# Side-chain substitutions in a minibinder for SpoVG

Our target is the bacterial putative septation protein SpoVG.

Target sequence: MRITEVKVLPVDGDEKLKAYVTVKLDDCFVIRDMKVIKGTTGFFVAMPAKKMKDGTYRDLVHPLDKPTRQMLEDLVMDEYKKIQPTGHSDTAYSKAV

Starting binder sequence: GRVMVTAEEMIQFLEDIIDFVSGSEREEIEELLEALKSGKLSYAEFPMYDENGNKKVLVVVDQ

Computed backbone of the complex, before any changes:
């Protein structure tokens, strides 16, 4: 199984929910409604889930082993950081020395 | 890498994310929250990503 595309859709104006994420597997299967969540000390990647009528939560889709989960989350966070605005610093000018 | 935090800081992080977590992972986080709030937990870890997108582990040791 290969992750062949990661698409990050930023969310404006939410303190915690920073993006929705869509992932393609082998260019032939899509997982939607993954999320990038910001807490006070850092970020978390959430899997798609549904709250049931009895108040419990059920995962819709999730990796079955830690290596696969870590690879998926790492790719999501790599893509997320590319779309974050980085403040341009004057470092390139001042570091020409 | 490992980031040392207080129990209160880990509680806050877990409370920030829990509404987005489900299934067995949510149950594990609920149990961890209960243990942290009880004051009896001597050690806890939880993975997260820092501002640069690098994977880190939040760590609490008993105070």
């Amino acid at each position: 199984m290969r992750i062949t595309e990661v698409k990050v859709l930023p969310v404006d104006g939410d303190e915690k929910l920073k993006a929705y994420v869509t992932v393609k597997l082998d260019d032939c299967f899509v997982i939607r409604d993954m999320k990038v969540i910001k807490g006070t000390t850092g970020f978390f990647v959430a899997m798609p889930a549904k709250k049931m009528k009895d108040g419990t939560y059920r995962d819709l889709v999730h990796p079955l082993d830690k290596p696969t989960r870590q690879m998926l989350e790492d790719l999501v966070m790599d893509e997320y950081k590319k779309i974050q605005p980085t403040g341009h610093s004057d470092t390139a000018y001042s570091k020409a020395v | 890498g490992r980031v040392m935090v207080t129990a209160e800081e880990m509680i806050q992080f877990l409370e920030d994310i829990i509404d987005f977590v489900s299934g067995s992972e949510r149950e594990e986080i609920e149990e961890l929250l209960e243990a942290l709030k009880s004051g009896k937990l001597s050690y806890a870890e939880f993975p997260m990503y820092d501002e640069n997108g690098n994977k880190k582990v939040l760590v609490v040791v008993d105070q």

Every structure and every effect on binding described here comes from computational prediction, not from laboratory measurement.

## Candidate 1

We begin in the binder's third strand, changing lysine 55 to arginine. The lysine only grazes the target's Gln70, Glu73 and Asp74.

Introducing this substitution increases the predicted affinity. Arg55 rests against Gln70 and forms salt bridges with both acidic residues, probably because its longer, broader side chain reaches them more easily. This candidate becomes our parent sequence, on which further substitutions are made.

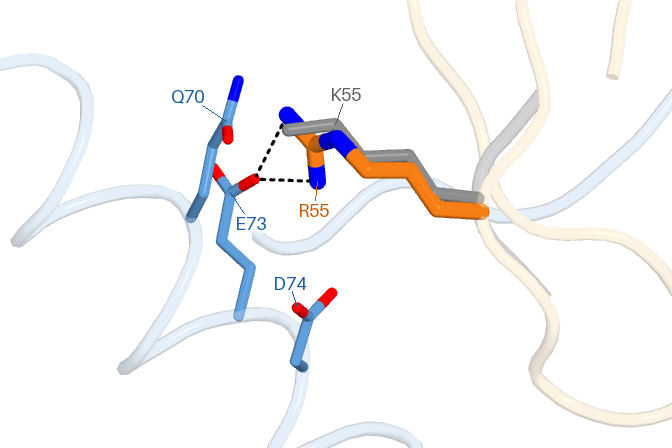
Lysine 55 (gray) to arginine (orange), with the target's Gln70, Glu73 and Asp74 in blue. Only one of the repeated predictions is pictured each time, with dashes for its possible hydrogen bonds; the description keeps to bonds found in a majority of the models.

## Candidate 2

Next, in the binder's first helix, we change aspartate 16 to glutamine. The aspartate forms a salt bridge with the target's Lys16, touches Gly39 and hydrogen-bonds to Thr40.

In the model, the substitution seems to diminish affinity. Glutamine keeps the hydrogen bonds but has no charge to offer Lys16, so the missing salt bridge is the likely cost. We keep aspartate.

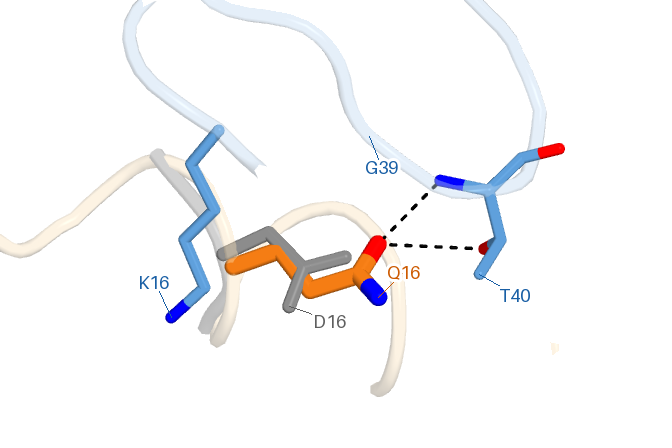
Aspartate 16 to glutamine, beside the target's Lys16, Gly39 and Thr40.

## Candidate 3

Now take tyrosine 49 to phenylalanine, in the binder's second strand. The tyrosine pairs backbone to backbone with the target's Phe43, lies against Phe43, Glu73, Asp74 and Met77, and hydrogen-bonds to Asp74.

What this variant does to predicted binding, relative to the parent sequence, is essentially nothing. The hydrogen bonds to Asp74 go, while the packing and backbone pairing stay, suggesting that the hydroxyl is dispensable. The parent sequence stands.

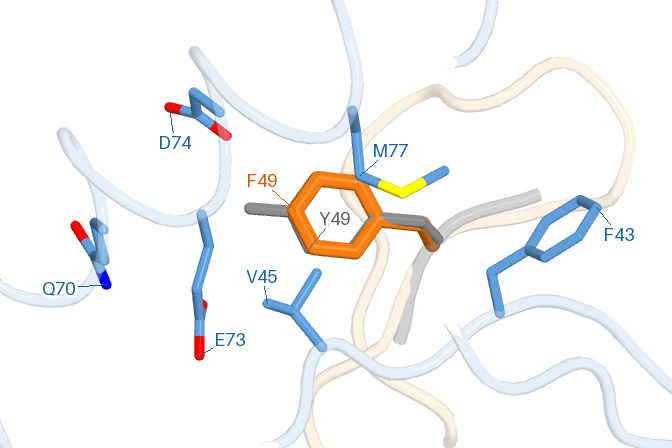
Tyrosine 49 to phenylalanine, with the target's Phe43, Glu73, Asp74 and Met77.

## Candidate 4

In a binder loop, we change glutamate 51 to leucine. In the parent sequence, this glutamate just brushes the target's Phe43.

Computationally, the binder carrying leucine binds comparably to the parent sequence. Leu51 settles against the target's Thr41 and Gly42, but the binder's first helix loses some packing, which may offset the gain. We keep glutamate.

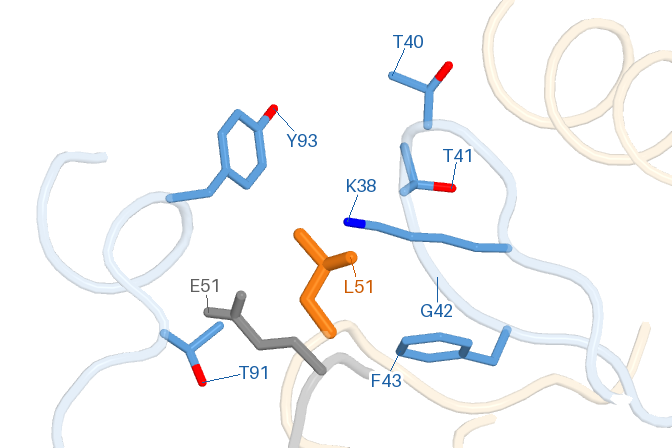
Glutamate 51 to leucine, near the target's Thr41, Gly42 and Phe43.

## Candidate 5

The loop after the binder's first helix gives us serine 22 to tyrosine. The serine touches the target's Tyr57 and Arg58 and hydrogen-bonds to Asp59.

With this mutant, predicted target binding is preserved. The ring contacts the target's Ala49, Tyr57 and Arg58 but gives up the bonds to Asp59, apparently an even trade. We do not carry it forward.

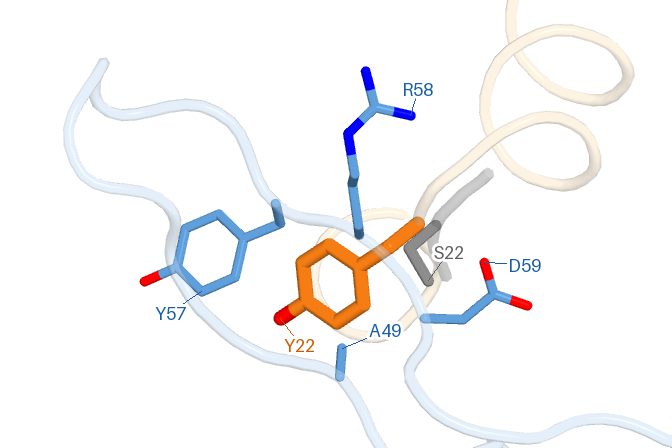
Serine 22 to tyrosine, with the target's Ala49, Tyr57, Arg58 and Asp59.

## Candidate 6

Here two substitutions arrive together: phenylalanine 20 to tyrosine in the first helix, and serine 22 to glycine. The phenylalanine lies against the target's Lys16, Leu17, Lys35 and Ile37, while the serine holds Asp59.

Introducing the pair increases the predicted affinity. Tyr20 keeps most of that packing and adds a hydrogen bond to the target's Asp14. Gly22 makes little contact, but the binder's Ser24 now hydrogen-bonds to Asp59, and its Glu25 to the backbone of the target's Met47. Glycine's flexibility may let these neighbors settle, though we cannot credit either substitution alone. Both enter the parent sequence.

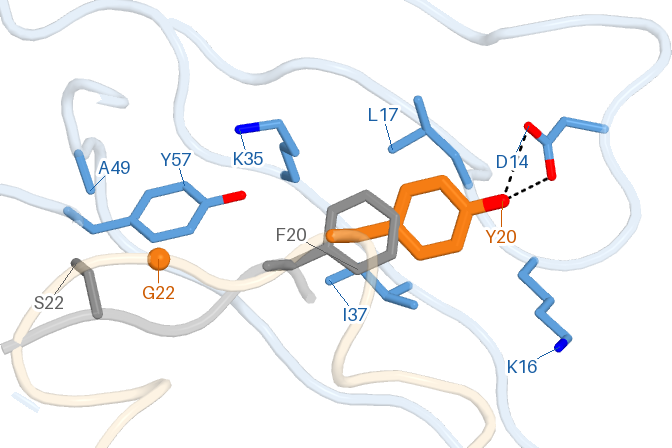
Phenylalanine 20 to tyrosine and serine 22 to glycine, with target residues including Asp14, Leu17, Ile37 and Tyr57.

## Candidate 7

We now combine phenylalanine 13 to leucine, in the first helix, with aspartate 50 to glutamate, in the second strand. The phenylalanine covers the target's Gly39, Thr41 and Gly42; the aspartate scarcely reaches Phe43.

The pair seems to diminish predicted affinity sharply. Leu13 retains only Gly39, and Glu50 remains peripheral. Glycines leave the target's backbone exposed, and a flat ring plausibly covers it better than a branched side chain, although the two effects are not separated here. We keep neither.

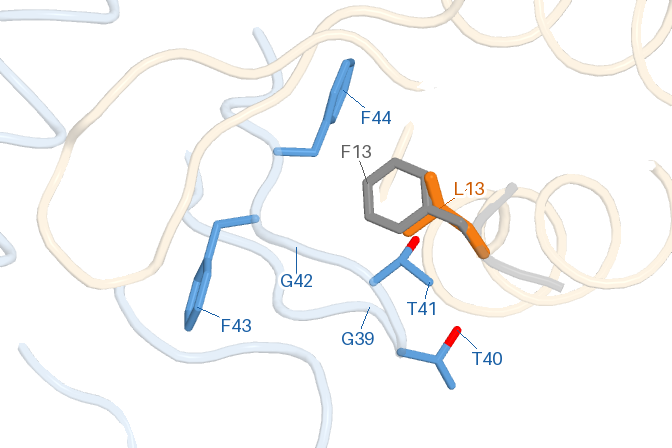
Phenylalanine 13 to leucine, beside the target's Gly39 through Phe44.

## Candidate 8

Back in the second strand, we change tyrosine 49 to threonine. The tyrosine pairs with the backbone of the target's Phe43 and leans on Glu73, Asp74 and Met77.

What this variant does to predicted binding is reduce it greatly. The backbone pairing survives, but the short side chain reaches only Met77. Since removing the hydroxyl alone is tolerated, the loss of the ring is the likely cause. Threonine is set aside.

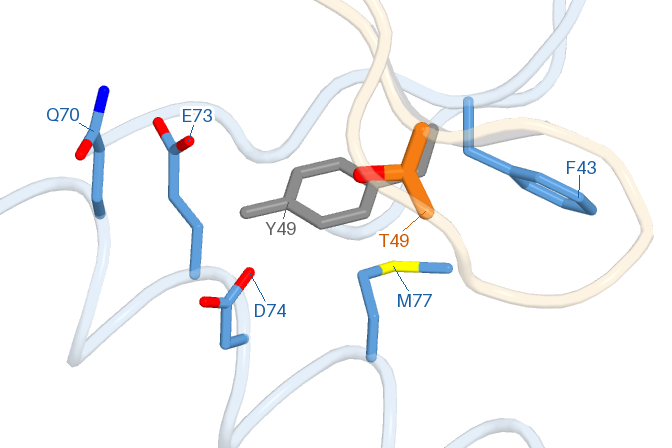
Tyrosine 49 to threonine, with the target's Phe43, Glu73, Asp74 and Met77.

## Candidate 9

Consider isoleucine 17 to valine, in the first helix, together with glycine 23 to isoleucine, in the following loop. Ile17 contacts the target's Ile37 and Phe44; Gly23 only skims the region around the target's Tyr57.

Computationally, this binder compares very unfavorably with the parent sequence. Val17 no longer reaches Ile37. Ile23 gains a backbone hydrogen bond with Tyr57, but the binder's Tyr20 and Ser24 lose hydrogen bonding to the target. Thinner packing, a distorted loop or both could be responsible. Neither substitution stays.

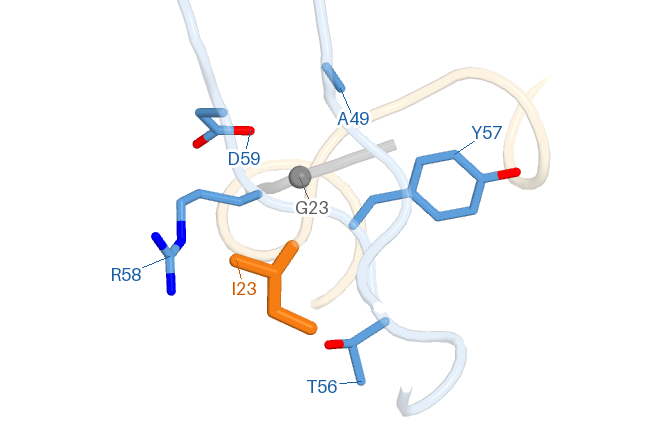
Glycine 23 to isoleucine, near the target's Ala49, Tyr57, Arg58 and Asp59.

## Candidate 10

Next comes tyrosine 20 to isoleucine. This first-helix tyrosine hydrogen-bonds to the target's Asp14 and rests on Lys16, Leu17 and Ile37.

With this mutant, predicted target binding is diminished. Isoleucine keeps those packing partners but cannot bond to Asp14, and the binder's Asp16 loses its salt bridge to Lys16. A branched side chain may fit this patch less well than a ring. Tyrosine stays.

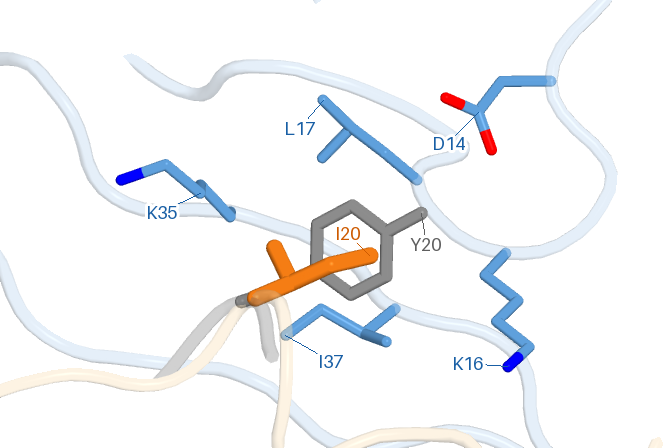
Tyrosine 20 to isoleucine, with the target's Asp14, Lys16, Leu17 and Ile37.

## Candidate 11

In the binder's second helix, we change serine 24 to aspartate and glutamate 25 to lysine. The serine hydrogen-bonds to the target's Asp59. The glutamate contacts the target's Phe44 and Met47 and forms a salt bridge with Arg69, though it also sits near the like-charged Glu73.

Introducing these substitutions decreases the predicted affinity. Neither new residue holds a lasting contact with the target. Repulsion could explain either loss, since we put an acid near Asp59 and a base near Arg69. The parent sequence is unchanged.

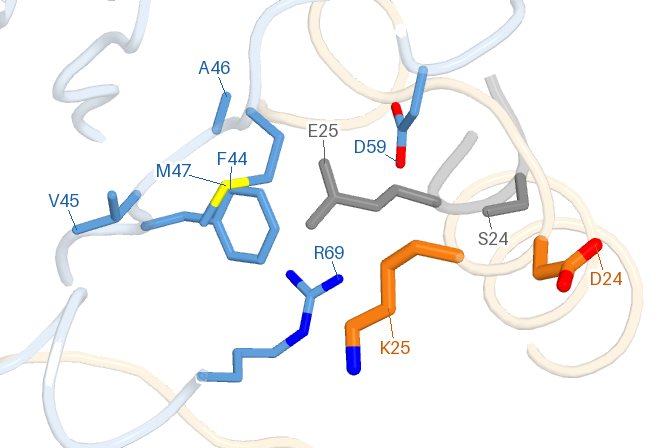
Serine 24 to aspartate and glutamate 25 to lysine, with the target's Phe44, Met47, Asp59 and Arg69.

## Candidate 12

Now we take tyrosine 20 to histidine. Recall that the tyrosine bonds to the target's Asp14 and lies over Lys16, Leu17 and Ile37.

The substitution seems to leave predicted affinity intact. His20 touches Leu17 and Ile37, and its backbone hydrogen-bonds to the target's Lys35. The Asp14 bond is absent, as with isoleucine, so a flat ring may matter more than that particular bond. The parent sequence retains tyrosine.

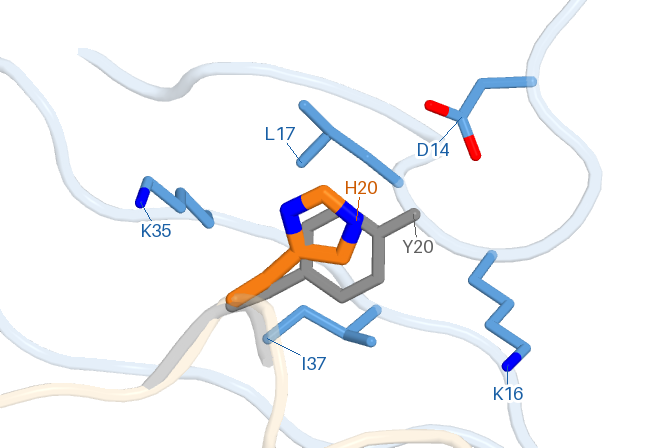
Tyrosine 20 to histidine, with the target's Asp14, Leu17, Lys35 and Ile37.

## Candidate 13

Here we change phenylalanine 13 to asparagine on its own, replacing the ring that covers the target's Gly39, Thr41 and Gly42.

What this variant does to predicted binding is reduce it. Asn13 makes hydrogen bonds with the target's Thr40 and Thr41 but loses the ring's packing. Polar groups must shed water to form such bonds, so they probably repay too little. We keep phenylalanine.

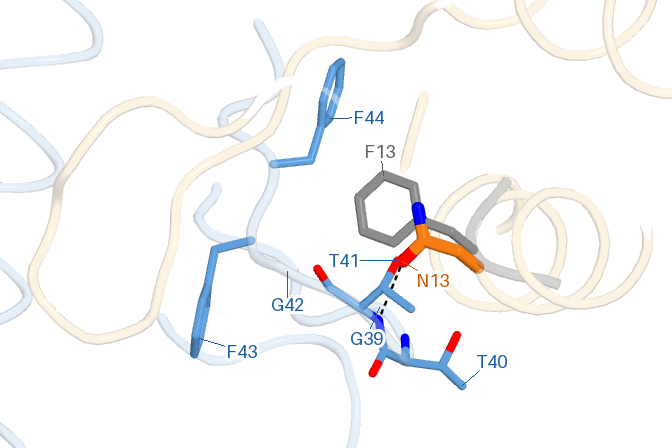
Phenylalanine 13 to asparagine, beside the target's Gly39, Thr40, Thr41 and Gly42.

## Candidate 14

This candidate pairs phenylalanine 13 to glutamine with valine 21 to tyrosine. The phenylalanine covers that same glycine-rich patch, while the valine, in the loop, touches the target's Phe44.

Computationally, the binder carrying both fares much worse than the parent sequence. Gln13 contacts the target's Gly39 and Phe44 and hydrogen-bonds to Thr40 and Thr41. Tyr21 lies against the target's Val45 and Ala46 instead of Phe44. Losing the ring at 13 probably contributes, and the added bulk at 21 may too. We take neither forward.

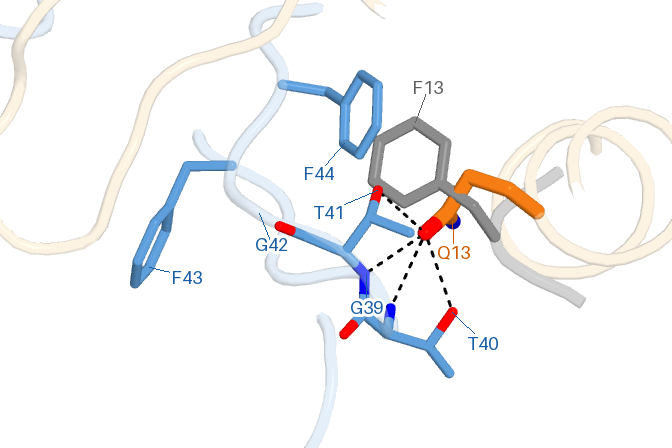
Phenylalanine 13 to glutamine, with the target's Gly39, Thr40, Thr41 and Phe44.

## Candidate 15

We turn to arginine 26 to methionine, in the second helix, and leucine 58 to tyrosine, in the third strand. The original residues touch the target's Tyr57 and Thr41, respectively.

With this double mutant, predicted target binding is diminished. Both contacts persist, and Tyr58 adds a hydrogen bond to the backbone of Thr41, although the binder's Phe13 loses touch with that threonine. The contacts do not clearly explain the decline. Both substitutions are dropped.

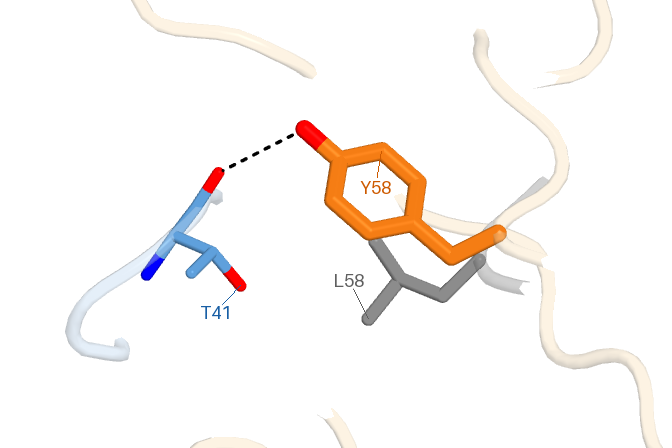
Leucine 58 to tyrosine, beside the target's Thr41.

## Candidate 16

We revisit tyrosine 49 to phenylalanine, now with Tyr20 and Gly22 in the binder. The tyrosine pairs with the backbone of the target's Phe43, rests on Glu73, Asp74 and Met77, and hydrogen-bonds to Asp74.

Introducing phenylalanine this time increases the predicted affinity. Phe49 gives up the Asp74 hydrogen bonds, keeps the other contacts and adds packing against Phe43. In candidate 3, tyrosine already has that packing, which may be why the same substitution is neutral there. We carry it forward.

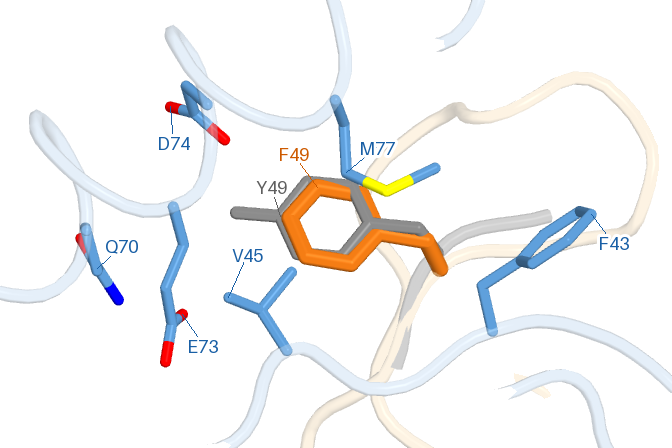
Tyrosine 49 to phenylalanine, among the target's Phe43, Glu73, Asp74 and Met77.

## What SpoVG wants from a binder

Candidate 16 is the best of the series, with predicted binding far better than that of the starting design. It carries phenylalanine 20 to tyrosine, serine 22 to glycine, tyrosine 49 to phenylalanine and lysine 55 to arginine.

Final binder sequence: GRVMVTAEEMIQFLEDIIDYVGGSEREEIEELLEALKSGKLSYAEFPMFDENGNRKVLVVVDQ

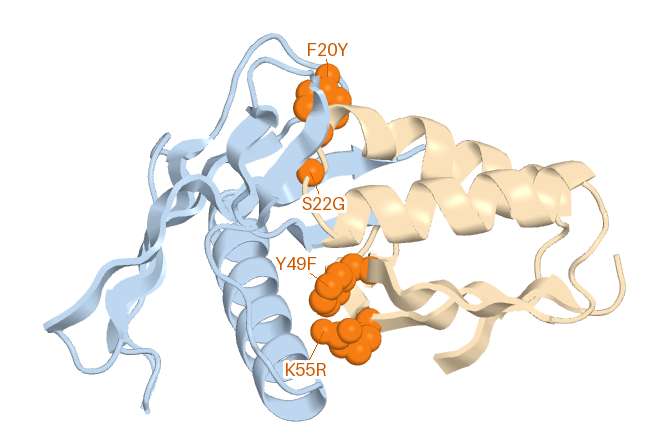
The final complex, with the target in pale blue, the binder in pale orange and side chains that differ from the start as orange spheres.

The predictions favor rings at three binder positions. Phenylalanine at 13 covers the target's Gly39 and Gly42. Tyrosine at 20, or comparably histidine, rests on the target's Leu17 and Ile37. Phenylalanine at 49 lies against the target's helix around Met77 while its backbone pairs with Phe43. Alongside them, the binder's Ile17, Val21 and Phe46 supply hydrophobic contact with the target's Phe44.

Around that core, the predictions favor complementary charges: binder Asp16 with target Lys16, binder Glu25 with target Arg69, and binder Arg55 with target Glu73 and Asp74. The best design also has glycine at 22 and a serine at 24 that bonds to the target's Asp59, though our evidence for Gly22, Ser24 and Glu25 comes from paired substitutions.

They disfavor replacing those rings with branched or small polar side chains, removing the charge at 16, and bringing like charges together. Shortening Ile17 while enlarging Gly23 also fares poorly. Extra hydrogen bonds deserve particular caution, because in these models they do not make up for the loss of a well-placed ring.